User: How can a nanobody hold on to a site where greasy side chains lie among charged ones? The target is a bifunctional adenosylcobinamide kinase/adenosylcobinamide-phosphate guanylyltransferase from Eubacteriales.

Target sequence: MVLVTGPFCSGKKTFVREWKGWTQEQLAKHAVWDVQKLAEQAQDLEALCRELSEHDVIIITETGAGVVPIDARERHAREQAGRLGCLLAAKASCVVRVYCGIPTVIKGELE

Starting nanobody: DVQLVESGGGLVQPGGSLRLSCAASESDLMAGPMAWYRQGPGEQRELVAVIAKKGVTIYADSVKGRFTISRDNAKNMVYLLMSNLRPEDTAVYYCNRYNGEPWGQGTQVTVSS

The two are predicted to dock like this:
Amino acid sequence: MVLVTGPFCSGKKTFVREWKGWTQEQLAKHAVWDVQKLAEQAQDLEALCRELSEHDVIIITETGAGVVPIDARERHAREQAGRLGCLLAAKASCVVRVYCGIPTVIKGELE
Amino acid sequence: DVQLVESGGGLVQPGGSLRLSCAASESDLMAGPMAWYRQGPGEQRELVAVIAKKGVTIYADSVKGRFTISRDNAKNMVYLLMSNLRPEDTAVYYCNRYNGEPWGQGTQVTVSS
């Protein structure tokens, strides 16, 4: 499983489609994106991580930058997203960060 | 053409129950997490429930304990069992792959006395 991370609107899905040569339908079959939103309301992040890791590519949006929210639900959402990101990165054979459309490999190798 | 088709909506009284069904035309449409969404009058579409391929479920707080999402991978079906319905559950309900597009027509659920 390859984990693709980066800020909102960084070009993560575009990178995956271009890298893999996937159509939109192949992307939908082999990848799951916006998984940080699933983490927000998940009761068991390890079980969610196992389910997501069955896919070839997981795309997560980084939410931990900036001012810590005052609202407890927003803080919980950021904590859950960060934990899922760490769990996925630990299982991933490769981690790519996309920033401003530029991919950087931060773990393993792209094939 | 590949499709996800919602059915089972209707008019029900408060406290009532409904079971929504979602039929996928091909098994590939259900290769990953499946979700129910809803859109109430004048509101944005919101996530109601998610079920991953092997059965991990996630629910919005507003429906937790009242709604049950399930899937039958052999029949290419996703279900939403809605219990103890309230007027605020009135919406058009949509089935899709998690973050999938495009959206179907949905199925209307109206909870009114």

Reply: It has to cover nonpolar surface while giving polar groups partners to replace water. Initially, CDR2 lies against target Leu38, Leu48 and Glu51, CDR3 meets Trp33 and Asp34, and CDR1 reaches Lys29. Numbering is sequential along each chain, with no antibody scheme. All structures and binding outcomes here are computed, not measured.

User: Do Lys53 to Trp and Ile58 to Val, in the binder's CDR2, compromise recognition?

Reply: Yes, predicted recognition suffers. Trp53 gains a backbone hydrogen bond to target Glu51, but the shorter Val58 keeps only Gln41 and Ala42, losing Leu38 and Leu48. That lost packing may outweigh the bond.

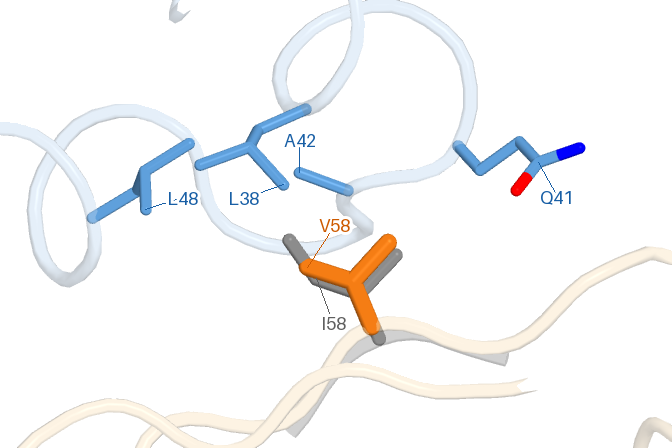
Ile58 to Val beside target Leu38, Gln41, Ala42 and Leu48, with the old side chain gray, the new orange and target residues blue. Dashes in these pictures mark polar contacts in a single prediction; only those that persist from model to model count as bonds in the text.

User: With Met30 to Phe in CDR1 and Ala52 to Ser in CDR2, is the variant tighter or looser?

Reply: Far looser, by prediction. Met30 has no steady contact, while Ala52 rests against target Glu51. The variant finds no reliable placement, so contacts cannot explain the loss.

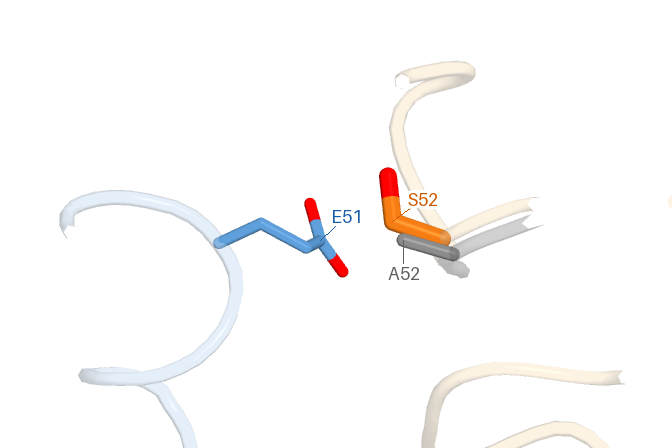
Ala52 to Ser beside target Glu51.

User: Is Val50 to Leu, in CDR2, neutral?

Reply: No, it is predicted to help, and becomes the working design. Both side chains touch target Leu38, and the longer leucine may fill that space better. Binder Pro33 also shifts from target Val32 to His55.

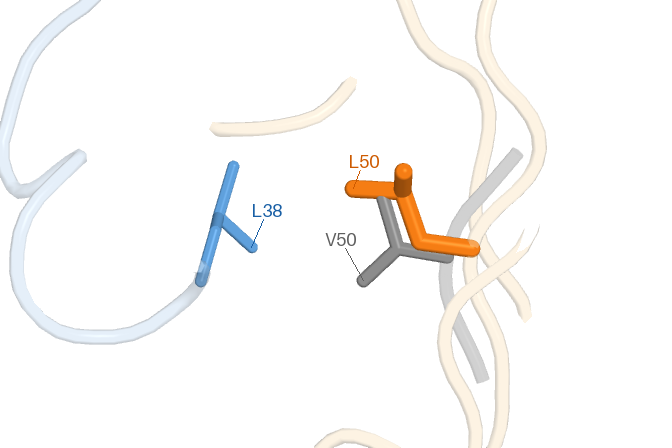
Val50 to Leu beside target Leu38.

User: Does combining Ala52 to Asn, Val56 to Leu and, in CDR3, Tyr98 to Phe give a stronger binder?

Reply: No, a much weaker one is predicted, with no dependable pose. In the working design, Ala52 and Val56 lie against target Glu51, and Tyr98 hydrogen-bonds to the backbone of target Asp34. Phenylalanine lacks tyrosine's hydroxyl, but any of the substitutions could be responsible.

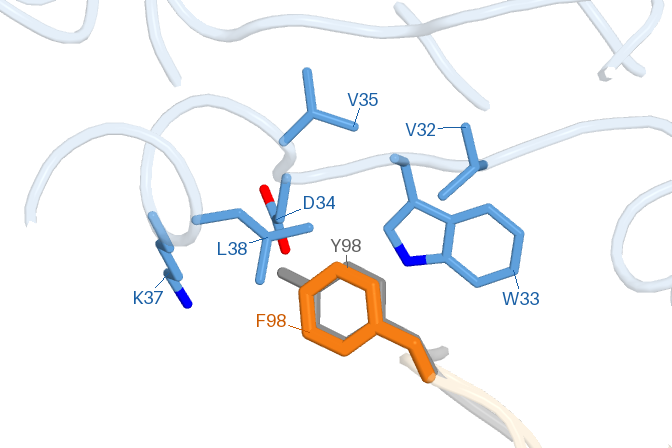
Tyr98 to Phe, overlaid on the earlier pose, near target Val32, Asp34 and Leu38.

User: Which way does binding move with Asp28 to Gly, Ile58 to Arg and Asn99 to Thr?

Reply: Sharply downward in the model, leaving the pose uncertain. The variant removes Asp28's salt bridge to target Lys29, alters Asn99's contact with Trp33, and puts a charge where Ile58 meets the target's leucines. Each is a plausible cost.

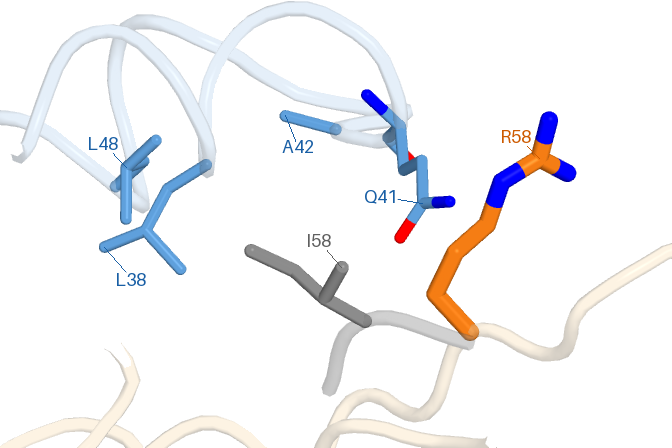
Ile58 to Arg near target Leu38, Gln41, Ala42 and Leu48.

User: Are Ile58 to Val and Tyr98 to Asp an improvement or a liability?

Reply: A large predicted liability, with no convincing pose. Both original residues touch target Leu38, so shrinking them probably exposes it. Aspartate would also bring negative charge near target Asp34.

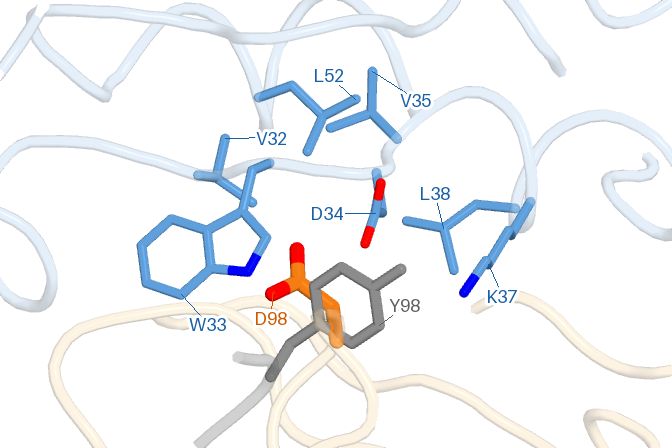
Tyr98 to Asp near target Val32, Asp34 and Leu38.

User: Does recognition suffer with Met30 to Leu, Leu50 to Val and Ala52 to Ser?

Reply: Yes, severely, the model says, and no pose settles. Val50 is tolerated in the starting design, so suspicion falls on position 30 or on serine's hydroxyl beside target Glu51. The earlier Ser52 variant also changes position 30, so the two remain entangled.

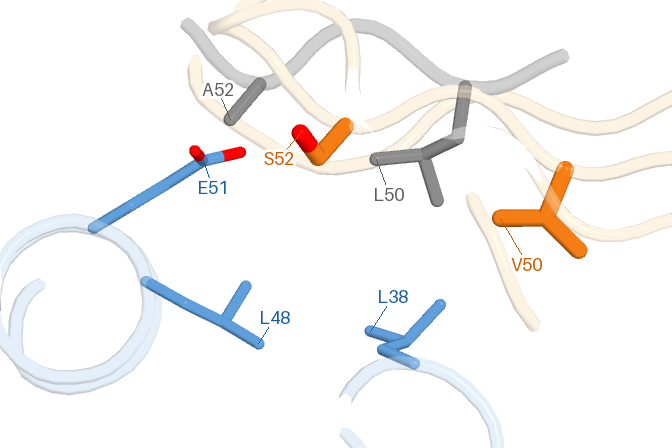
Leu50 to Val and Ala52 to Ser near target Leu38, Leu48 and Glu51.

User: Is a variant with Lys53 to Asn and, in CDR3, Gly100 to Lys tighter or looser?

Reply: Tighter, as modelled, so both carry forward. Asn53 makes a backbone hydrogen bond to target Glu51, which Lys53 only grazes. Where glycine has no steady contact, Lys100 lies along target Ala28 and Trp33 and hydrogen-bonds to the backbone of target Ala28 and Ala31. Lysine suits such a spot, with a nonpolar stem and a hydrogen-donating tip, though the credit cannot be divided. Binder Asn99 also gains a hydrogen bond to target Asp34.

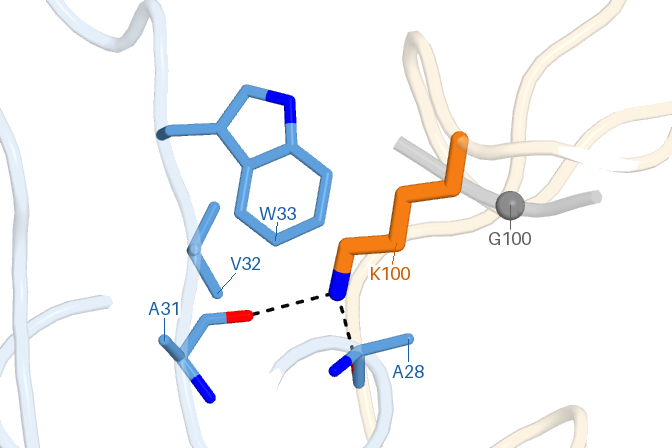
Gly100 to Lys beside target Ala28, Ala31, Val32 and Trp33.

User: Are the binder substitutions Ala31 to Thr and Ala52 to Phe neutral?

Reply: Yes, roughly neutral in the prediction, so the working design stays. Thr31 hydrogen-bonds to the backbone of target Lys29, and Phe52 reaches beyond Glu51 to Leu48 and Leu52. However, binder Asn53 loses its bond to Glu51, perhaps offsetting those gains.

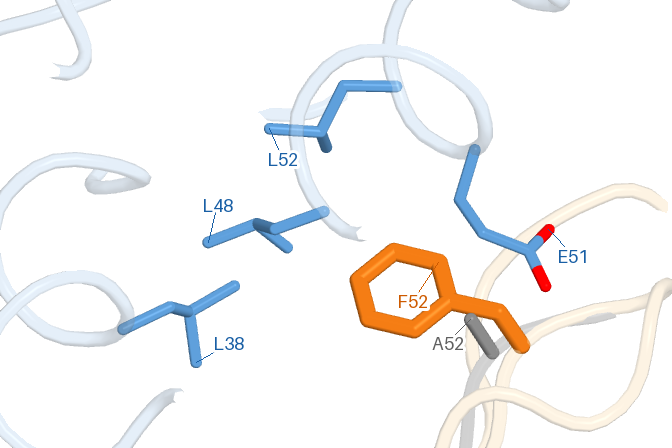
Ala52 to Phe among target Leu38, Leu48, Glu51 and Leu52.

User: Do Ile58 to Glu and Tyr98 to Lys make a stronger binder?

Reply: No, predicted binding is far weaker, without a trustworthy pose. Both positions cover target Leu38, and burying charges against a leucine is probably costly, even though lysine might pair with target Asp34.

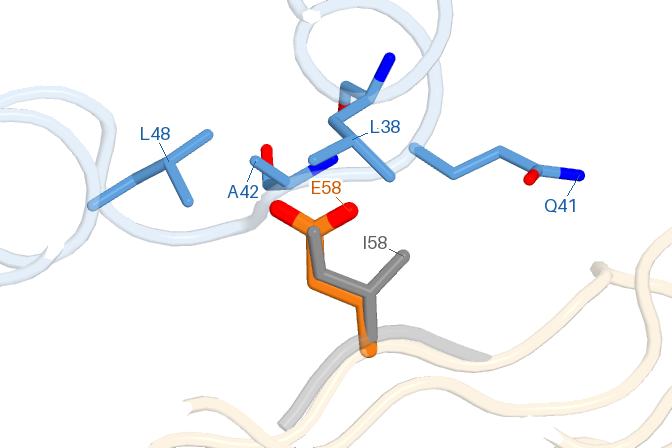
Ile58 to Glu, overlaid on the earlier pose, near target Leu38, Gln41, Ala42 and Leu48.

User: Where does binding go with Lys54 to Trp, in CDR2?

Reply: Steeply down in the calculation, and the pose becomes unreliable. Lys54 lies against target Glu51 and forms a salt bridge with Glu54. This substitution stands alone, and it suggests that a bulky neutral ring cannot replace a positive charge here.

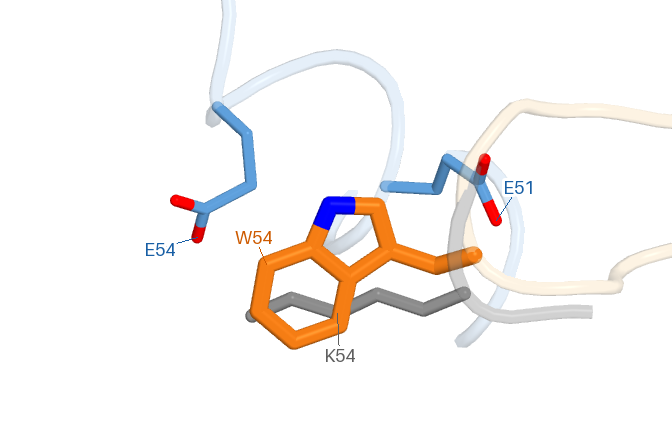
Lys54 to Trp beside target Glu51 and Glu54.

User: Do Ala31 to Thr, Leu50 to Val and Ala52 to Phe together help or hinder the binder?

Reply: They improve predicted binding and all enter the working design. Phe52 now touches target Leu38 as well as Leu48, Glu51 and Leu52, binder Asn53 keeps its bond, and Thr31 only brushes the target. Val50, still against Leu38, is the sole difference from the earlier Phe52 variant. Leucine apparently suits a small neighbor at 52, whereas valine leaves room for a ring.

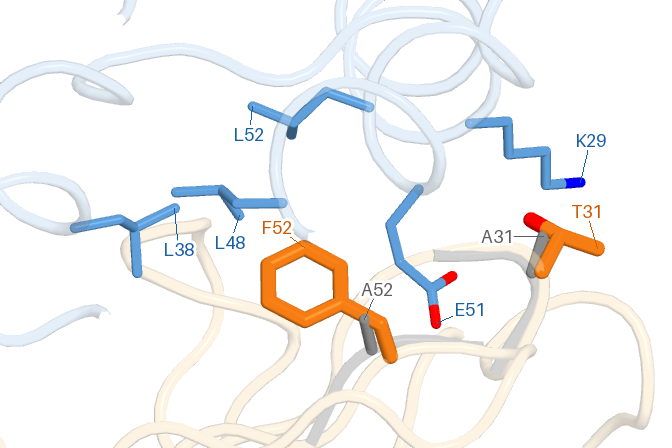
Ala52 to Phe and Ala31 to Thr near target Lys29, Leu38, Leu48, Glu51 and Leu52.

User: Is recognition compromised by Thr31 to Ala, Phe52 to Ala and Asn53 to Lys?

Reply: Yes, it is computed to decline. Ala52 keeps only target Glu51, giving up the leucines, and Lys53 loses the backbone bond to Glu51. Position 31 makes little contact either way, so the CDR2 substitutions are the likelier cause.

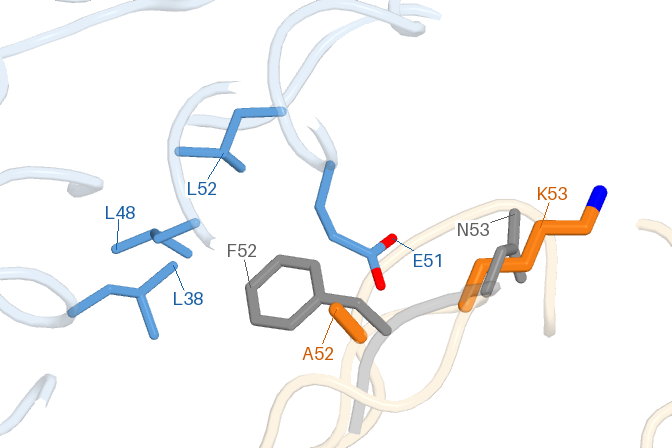
Phe52 to Ala and Asn53 to Lys near target Leu38, Leu48, Glu51 and Leu52.

User: With Phe52 to Asn, Gly55 to Asn and Lys100 to Phe, is binding tighter or looser?

Reply: It is expected to be much looser, with no clear pose. Asn52 offers a polar group to the target's leucines, and Phe100 cannot supply lysine's side-chain hydrogen bonds. Replacing Gly55 might also strain the loop whose backbone binds target Glu51.

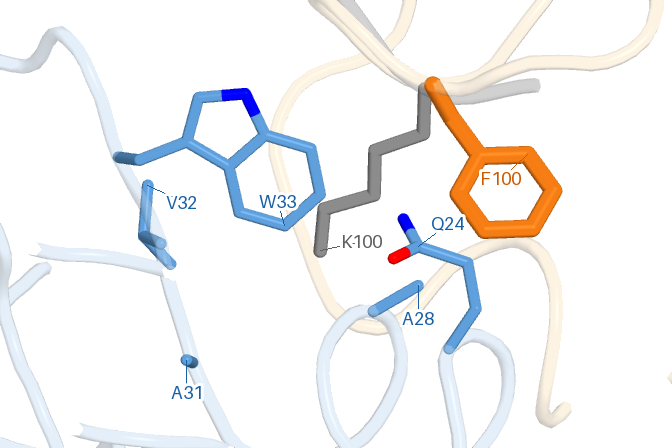
Lys100 to Phe near target Ala28, Ala31 and Trp33.

User: Is the combination of Pro33 to Asn, Arg97 to Phe and Tyr98 to Phe neutral for the binder?

Reply: No, it is very detrimental in the model, and the placement is uncertain. It gives up Pro33, which touches target Val32, along with Arg97's salt bridge to Glu25 and Tyr98's hydroxyl near Asp34. Their separate costs are unknown.

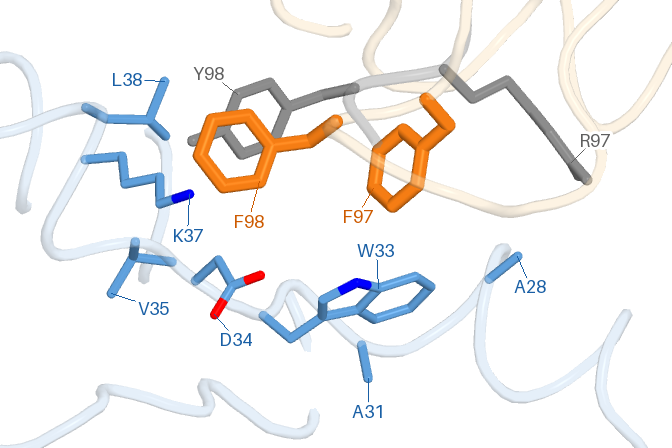
Tyr98 to Phe and Arg97 to Phe near target Trp33, Asp34 and Leu38.

User: Is the variant with Val50 to Ile and Lys54 to Trp stronger?

Reply: No, far weaker by prediction. Ile50 still touches target Leu38, and Trp54 keeps the packing and backbone bond to Glu51, but contact with Glu54 disappears. As with Trp54 alone, the missing salt bridge is the likely explanation.

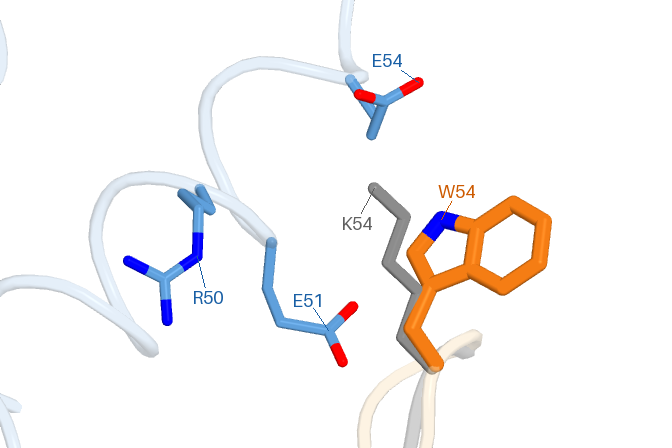
Lys54 to Trp near target Arg50, Glu51 and Glu54.

User: In which direction do Asn99 to Asp and Lys100 to Thr move binding?

Reply: Downward, the model predicts. Asp99 keeps its backbone bond to target Trp33, but trades a hydrogen bond with Asp34 for like charges close together. Thr100 still touches Trp33 but no longer reaches target Ala28 or Ala31. Both changes probably contribute.

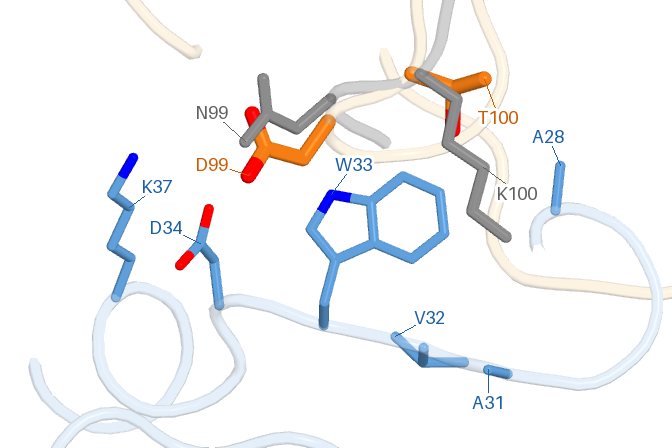
Asn99 to Asp and Lys100 to Thr near target Ala28, Ala31, Trp33 and Asp34.

User: Which design is best overall?

Reply: The working design carrying Ala31 to Thr, Ala52 to Phe, Lys53 to Asn and Gly100 to Lys, with valine restored at 50. It is predicted to bind far better than the start, with a confidently modelled interface.

Final sequence: DVQLVESGGGLVQPGGSLRLSCAASESDLMTGPMAWYRQGPGEQRELVAVIFNKGVTIYADSVKGRFTISRDNAKNMVYLLMSNLRPEDTAVYYCNRYNKEPWGQGTQVTVSS

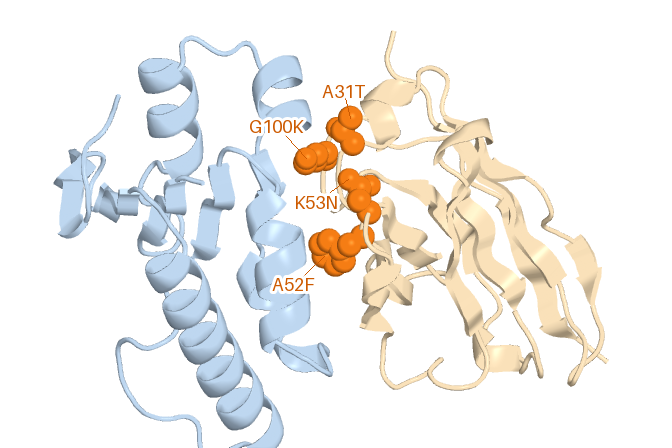
The final complex, with the target pale blue, the binder pale orange and side chains that differ from the start as orange spheres.

User: What does this target want from a binder?

Reply: The predictions favor a nonpolar core, with binder Val50, Phe52, Ile58 and Tyr98 covering target Leu38 and its surroundings, and the sizes at 50 and 52 matched. The binder's backbone from 53 to 56 hydrogen-bonds to target Glu51.

Around that core, they favor complementary charges: binder Lys54 with target Glu54, Arg97 with Glu25, and Asp28 with Lys29. In CDR3, Tyr98 and neutral Asn99 bond to target Asp34, while the long Lys100 reaches across Trp33 to the target's backbone.

The clearest thing to avoid is tryptophan at 54. Variants with polar residues at 52, smaller or charged ones at 58, replacements for Tyr98, or aspartate at 99 are also disfavored, though those changes always come with others, so the individual warnings are less certain.